Biochemist: A loop tyrosine, with a leucine beside it, marks the site on our target, an FHA domain-containing protein from Boletales.

The target sequence: MSTKLSPSITLSPSDASFSFHTKSISLPPNTRVLLSPELNASEKSSTANGWFPASSGSVSLSAPHAEIWAQAGQVLIRDHRSLYGTYVNGIKIEQQTLLQSGDIVTLGVQLRRSKDIPNYITDQQLKPIIATVTLKGI

The starting design, a helical minibinder of 94 residues: SEELSEEELEERRIELEKEFKKVHKEFLEVLERLRKSGKISEEEYEDMRERLKNHRKDIERLLEKAKKGENSQALLNNVLIMILKRKSLISELQ

In silico complex, binder last:
């Protein structure tokens, strides 16, 4: 049978991102991986899934915010009509969009600190999720 | 200890729910004004209405988790940030 690796995507945080540990997520056939803040105990963030910590993650993420999947030798992303949008290489996506290694995916938007933002909201929480994509097994 | 009591967390939840309802109503009013003035198309109006509906469901899900005993400072901080980003969008649209 084929010796080709199963498709996977690596999401590596940029310096400007809300901090998260690099993720390596399997993309088996007929599976859509949600990019989402944690919703309950059964949906805990890990380096192998698309859940982001709610308590220390970007709170501007919609639940779900976006999804990724592998199809016909390609990896695709779609925004789930999030309020703030999903961006690939700085361009807001309006439909399913092809991902390539080296692409930069942004979930949400950066907020600027202002007097309307209480001090207990950290600067980290104002940052979007920003990740560099690396594809394997494609 | 810095932990808030269940009663203090519940009070904060109620306050955030009130603030969200106010901000949601304000956002819809802004969208309606933009549609009536012709500054956005009917398609753009309906798309934003749908995004607001989805965002409301996200906030309501978190608030319901808090009401059912999964309340925490961190969860309520997430709700506050979602409200603040709505206020930022309202400001940009005006």
């Amino acid at each position: 049978m084929s010796t080709k690796l199963s498709p996977s995507i690596t999401l590596s945080p940029s310096d400007a991102s809300f901090s998260f540990h690099t993720k390596s997520i399997s993309l088996p056939p007929n599976t859509r991986v949600l990019l989402s803040p944690e919703l309950n105990a059964s949906e805990k963030s890990s380096t192998a899934n698309g859940w982001f910590p709610a308590s220390s993650g970007s709170v501007s993420l919609s639940a779900p915010h976006a999804e990724i999947w592998a199809q016909a030798g390609q990896v695709l992303i779609r925004d789930h009509r999030s309020l703030y949008g999903t961006y690939v290489n700085g361009i807001k996506i309006e439909q399913q969009t092809l991902l390539q290694s080296g692409d930069i995916v942004t979930l949400g938007v950066q907020l600027r600190r202002s007097k309307d933002i209480p001090n207990y909201i950290t600067d980290q929480q104002l940052k979007p999720i920003i990740a560099t994509v690396t594809l394997k097994g494609i | 200890s810095e932990e808030l009591s269940e009663e203090e967390l519940e009070e904060r939840r109620i306050e955030l729910e009130k603030e969200f309802k106010k901000v949601h109503k304000e956002f819809l009013e802004v969208l309606e004004r933009l549609r009536k003035s012709g500054k956005i198309s009917e398609e753009e109006y309906e798309d934003m209405r749908e995004r607001l509906k989805n965002h409301r469901k996200d906030i309501e899900r978190l608030l319901e988790k808090a009401k059912k005993g999964e309340n925490s400072q961190a969860l309520l901080n997430n709700v506050l940030i979602m409200i603040l980003k709505r206020k930022s969008l309202i400001s940009e649209l005006q």

Structural biologist: The structures are predictions, and every change in binding is computed from them rather than measured.

Biochemist: Arg86, on the binder's third helix, only grazes target Leu83 and Tyr84. Tell me if tryptophan in place of Arg86 compromises binding.

Structural biologist: Yes, predicted binding is severely compromised, and no reliable pose emerges. The rigid indole may be too bulky beside that loop.

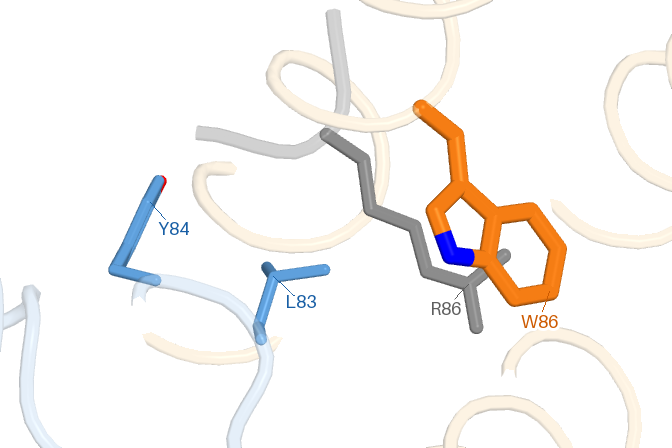
Tryptophan in place of Arg86 near target Leu83 and Tyr84, with the old side chain gray, the new one orange and target residues blue. These views use one predicted model apiece and draw its polar contacts as dashes; only those that persist from model to model count as bonds in the text.

Biochemist: Glu50, on the binder's second helix, rests against target Arg81. Isoleucine in place of Glu50 would impair recognition. True?

Structural biologist: Not true; predicted recognition improves, and this becomes the running best. Ile50 still meets Arg81, and binder Lys85 gains a hydrogen bond to the backbone of target Val59. Isoleucine may suit the hydrocarbon stretch of the arginine's side chain.

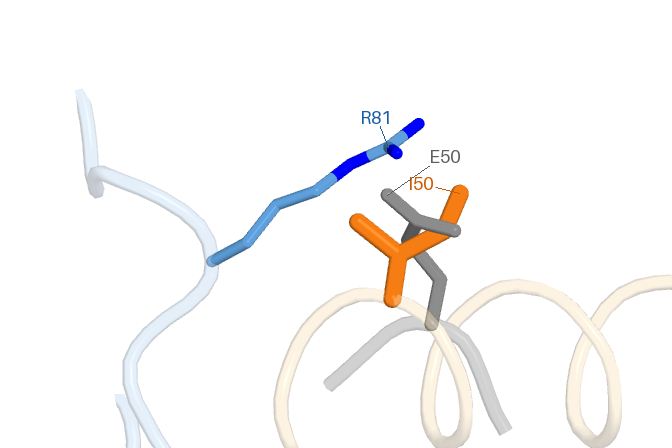
Isoleucine in place of Glu50, with target Arg81.

Biochemist: Binder His55, also on the second helix, lies against target Leu83. With valine in place of His55, would binding suffer?

Structural biologist: Yes, it is predicted to suffer greatly, with no convincing pose. Valine branches close to the backbone, which may fit this helical position poorly.

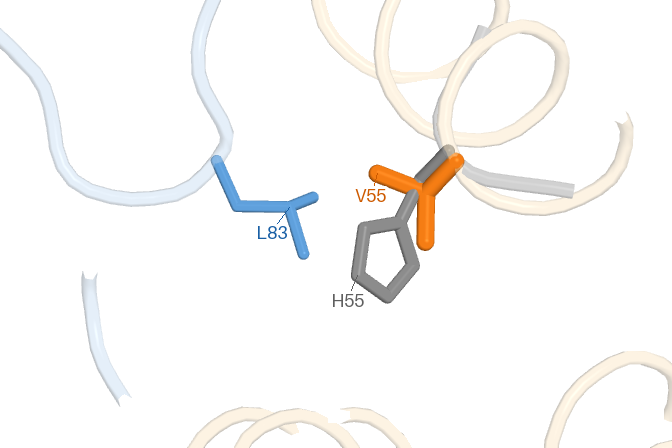
Valine in place of His55, overlaid on the earlier pose, with target Leu83.

Biochemist: Leu84, on the binder's third helix, contacts target Asp116 and Pro118. Is the candidate with arginine in place of Leu84 going to bind worse?

Structural biologist: Yes, far worse in the prediction, which yields no dependable pose. Despite the nearby aspartate, a long charged side chain probably cannot replace leucine's compact packing.

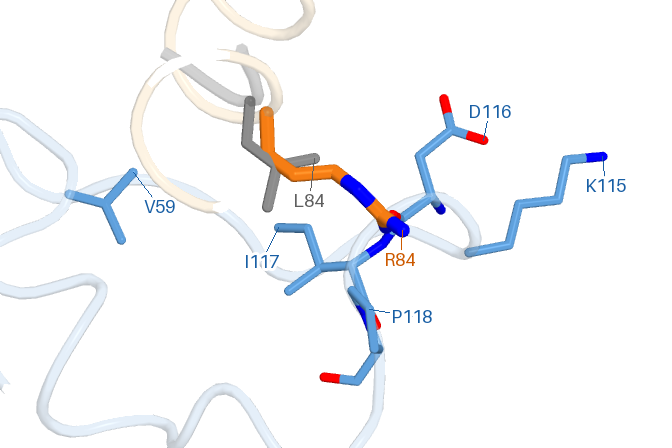
Arginine in place of Leu84, overlaid on the earlier pose, with target Lys115, Asp116, Ile117 and Pro118.

Biochemist: At that same contact with Asp116 and Pro118, does phenylalanine in place of Leu84 give better affinity than the running best has?

Structural biologist: No, much poorer predicted affinity, and again the pose is uncertain. Since an aromatic fails as well as a charge, leucine's size and shape seem to matter.

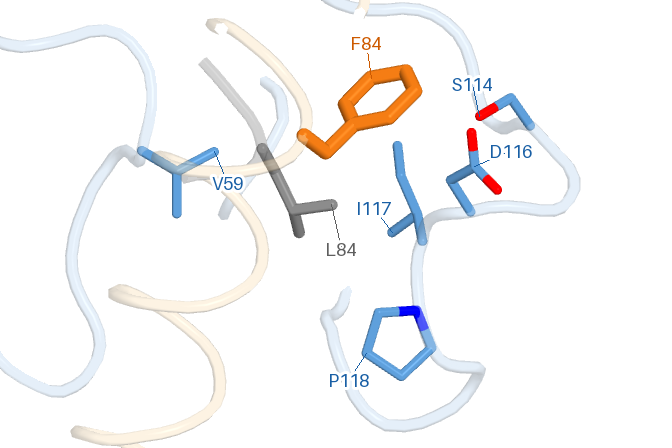
Phenylalanine in place of Leu84, with target Val59, Asp116, Ile117 and Pro118.

Biochemist: Ile81, on the binder's third helix, touches target Val59 and Ile121. Is valine in place of Ile81 worth pursuing?

Structural biologist: Yes, it is predicted to bind better, and it joins Ile50 in the running best. Val81 keeps only Ile121, and the pose shifts. Binder Leu52, His55 and Arg61 gain contacts with target Leu83, Tyr84 and Glu38 respectively, while binder Lys85 lets go of target Val59 and Ser60. The smaller side chain may let the second helix settle closer.

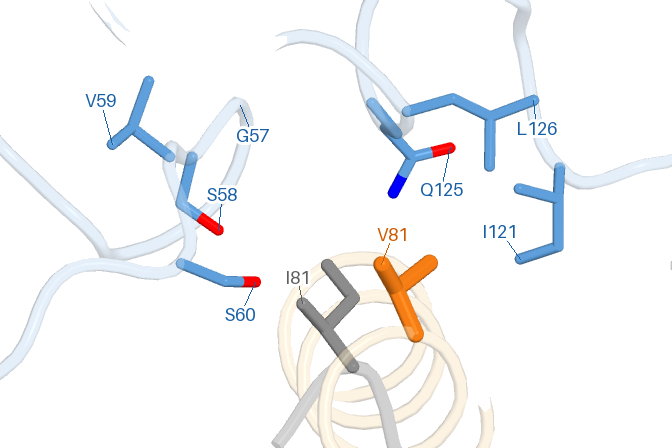
Valine in place of Ile81, with target Val59, Ser60 and Ile121.

Biochemist: Binder His55 now touches target Leu83 and Tyr84, hydrogen bonding to the tyrosine. Tell me if alanine in place of His55 compromises binding.

Structural biologist: No, predicted binding is about the same, so the running best keeps histidine. Ala55 retains Leu83 but loses Tyr84, while binder Asn78, Val81 and Met82 pick up target Val59. That may offset the losses, and the histidine's hydrogen bond looks dispensable.

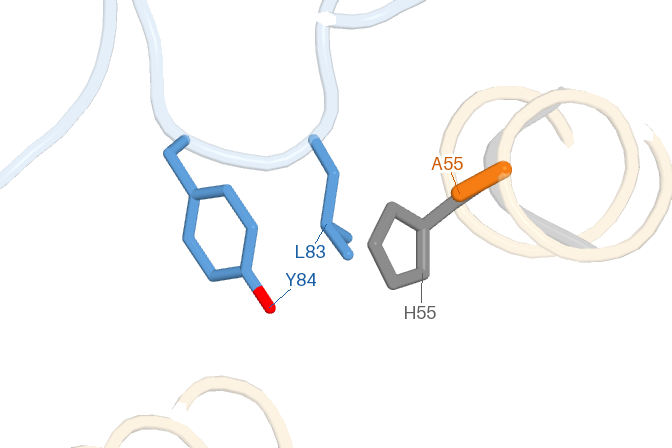
Alanine in place of His55, with target Leu83 and Tyr84.

Biochemist: Arg51, on the binder's second helix, forms a salt bridge with target Asp79. It also lies along target Arg81, Ser82 and Leu83 and hydrogen bonds to the Ser82 backbone, though the like charge of target Lys92 is close. Tryptophan in place of Arg51 would impair recognition. True?

Structural biologist: True, predicted recognition is badly impaired, with no trustworthy pose. Tryptophan cannot supply the charge pairing, which probably helps anchor this helix.

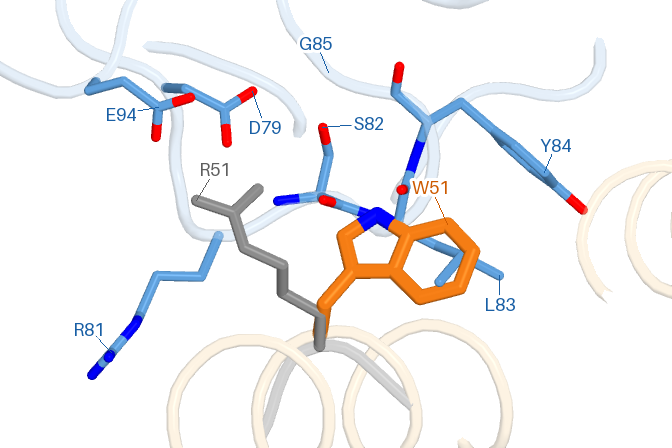
Tryptophan in place of Arg51, overlaid on the earlier pose, with target Asp79, Arg81, Ser82 and Leu83.

Biochemist: Back to binder His55 and its contacts with target Leu83 and Tyr84. With valine in place of His55, now alongside Val81, would binding suffer?

Structural biologist: Yes, the predicted loss is again large, and no pose is credible. Since alanine is tolerated, valine's branched shape is a likelier cause than the missing ring.

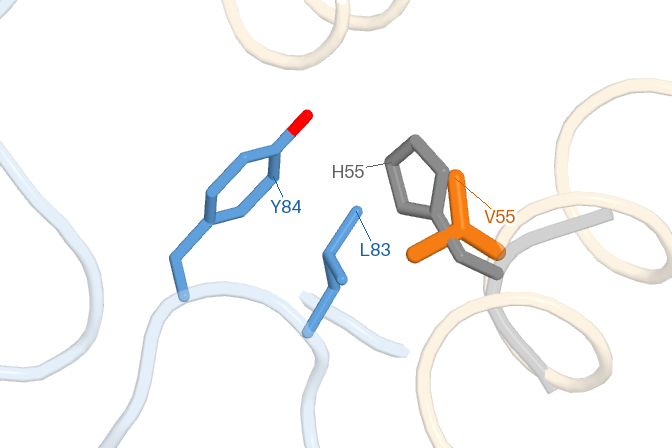
Valine in place of His55, overlaid on the earlier pose, with target Leu83 and Tyr84.

Biochemist: Lys85, on the binder's third helix, lies against target Tyr84 and Leu111 and hydrogen bonds to the backbone of target Val109. Is the candidate with valine in place of Lys85 going to bind worse?

Structural biologist: Yes, it is computed to be far worse. Val85 still touches Tyr84 and Leu111, but the hydrogen bond goes, the pose shifts, and binder Asp47 loses its salt bridge to target Arg81. Lysine seems to serve twice, packing with its stem and bonding with its tip.

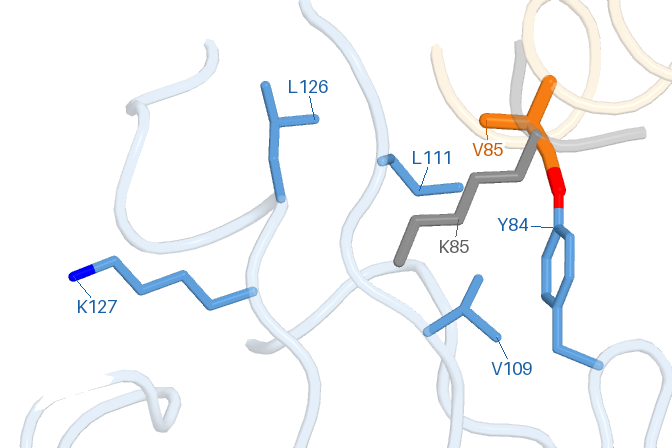
Valine in place of Lys85, with target Tyr84, Val109 and Leu111.

Biochemist: Asn54, on the binder's second helix, just brushes target His80 and Arg81. Does tyrosine in place of Asn54 give better affinity than the running best has?

Structural biologist: No, modelled affinity is much poorer. The tyrosine finds no lasting partner. Despite some new contacts elsewhere, binder Arg51, Leu52 and His55 lose their packing against target Ser82, Leu83 and Tyr84 respectively, so the ring may unsettle the fit along that loop.

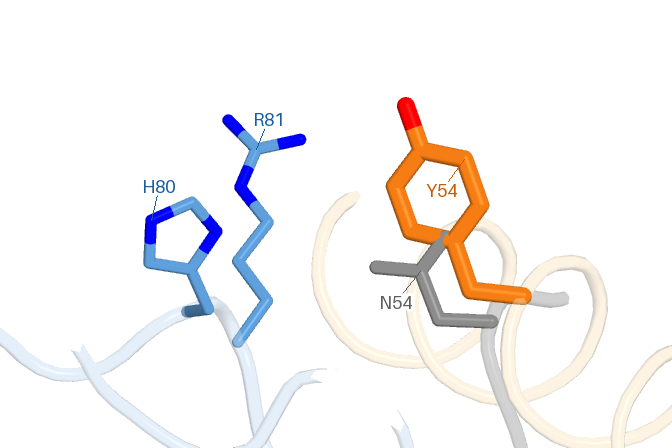
Tyrosine in place of Asn54, with target His80 and Arg81.

Biochemist: Is lysine in place of His55, where the histidine meets target Leu83 and Tyr84, worth pursuing?

Structural biologist: No, it is expected to bind far worse. The binder adopts a different pose, in which Lys55 hardly reaches Leu83. A charged tip is probably unwelcome against that leucine.

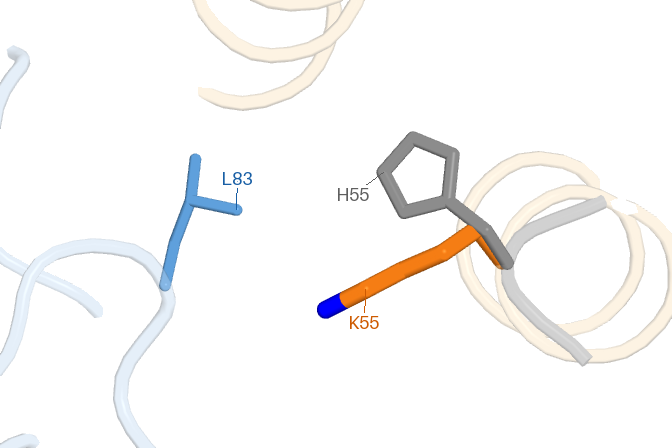
Lysine in place of His55, with the old binder overlaid on the new pose, beside target Leu83.

Biochemist: Asp47, on the binder's second helix, makes that salt bridge with target Arg81. Tell me if glutamine in place of Asp47 compromises binding.

Structural biologist: No, predicted binding is essentially unchanged, and the running best keeps aspartate. Gln47 has no consistent target contact, and binder Arg61 loses its salt bridge to target Glu38. Both charge pairs apparently contribute little.

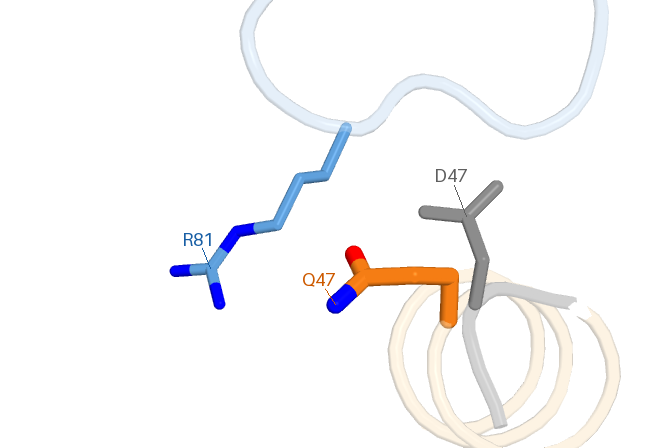
Glutamine in place of Asp47, with target Arg81.

Biochemist: Tyrosine in place of His55, changing the ring that meets target Leu83 and Tyr84, would impair recognition. True?

Structural biologist: True, predicted recognition falls sharply, and the binder cannot be placed with confidence. The larger ring may not fit a position that accepts histidine or alanine but rejects valine and lysine.

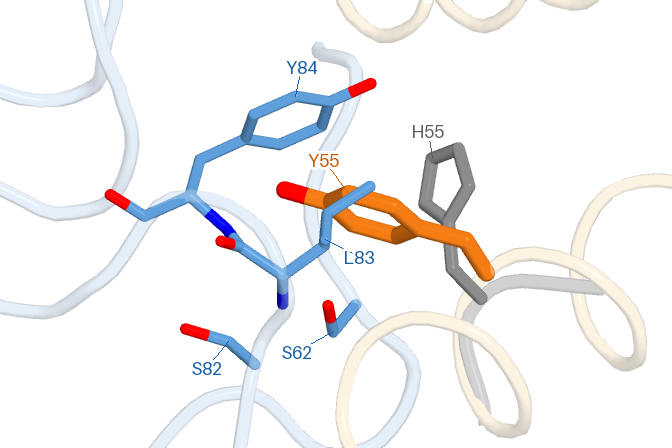
Tyrosine in place of His55, overlaid on the earlier pose, with target Ser62, Ser82, Leu83 and Tyr84.

Biochemist: Leu89, on the binder's third helix, sits against target Leu83. With lysine in place of Leu89, would binding suffer?

Structural biologist: Yes, modelled binding suffers heavily, leaving no reliable pose. The likely cost is putting a charge where two leucines shield each other from water.

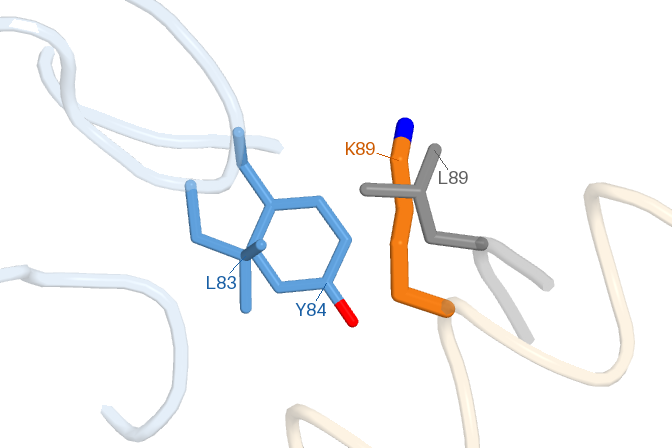
Lysine in place of Leu89, with target Leu83 and Tyr84.

Biochemist: In the running best, binder Arg86 hydrogen bonds through its backbone to target Tyr84. Is the candidate with glutamine in place of Arg86 going to bind worse?

Structural biologist: No, it is predicted to bind better, and the substitution is kept. Gln86 preserves that bond and adds packing against target Leu83. Binder Lys85 gains a hydrogen bond to target Ser60, while binder Arg61 stops packing against target Glu38. A modest, neutral side chain may nestle beside the leucine better than charged arginine or bulky tryptophan.

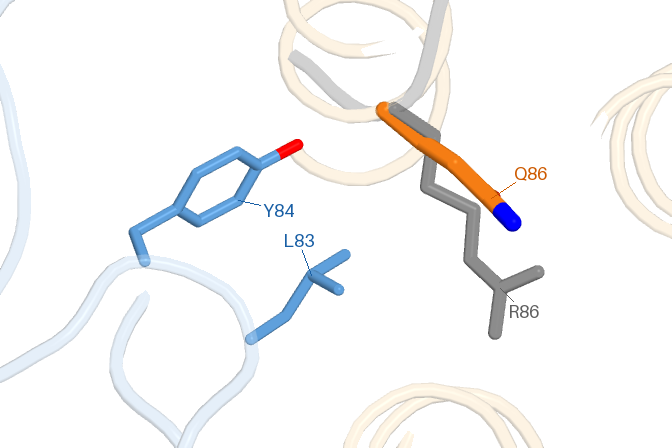
Glutamine in place of Arg86, with target Leu83 and Tyr84.

Biochemist: Which design is best overall?

Structural biologist: The one combining Ile50, Val81 and Gln86. It is predicted to bind far better than the start, with a confidently modelled interface.

Its sequence: SEELSEEELEERRIELEKEFKKVHKEFLEVLERLRKSGKISEEEYEDMRIRLKNHRKDIERLLEKAKKGENSQALLNNVLVMILKQKSLISELQ

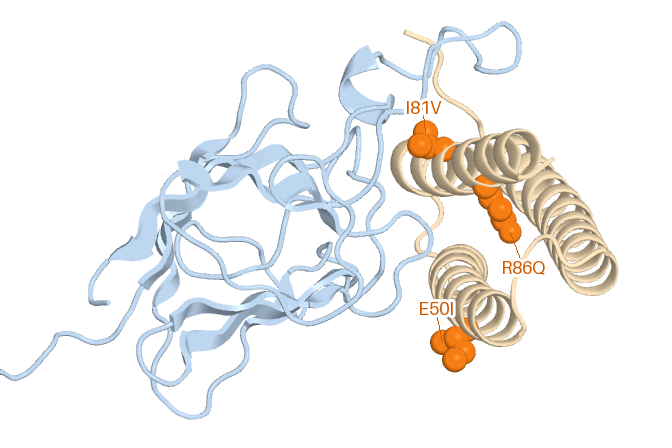
The whole final complex, with the target pale blue, the binder pale orange and side chains that differ from the start as orange spheres.

Biochemist: So what does this target want from a binder?

Structural biologist: The predictions favor a snug, largely uncharged surround for target Leu83 and Tyr84: leucine at binder position 89, glutamine at 86, and histidine or alanine at 55. They also favor two long, positive binder side chains, Arg51 reaching target Asp79 and the Ser82 backbone, and Lys85 reaching target Ser60 and the Val109 backbone.

Aliphatic packing completes the preferred interface, with binder Ile50 on target Arg81, Val81 on target Ile121, and Leu84 by target Ile117. Binder Arg12, Asn77 and Leu80 contact target Tyr120, but no candidate tests them, and the salt bridge from binder Asp47 appears optional.

In the binder, the predictions argue against tryptophan at 51 or 86, tyrosine at 54 or 55, phenylalanine at 84, positive charge at 55, 84 or 89, and valine at 55 or 85. They favor modest changes in shape that leave Arg51 and Lys85 in place.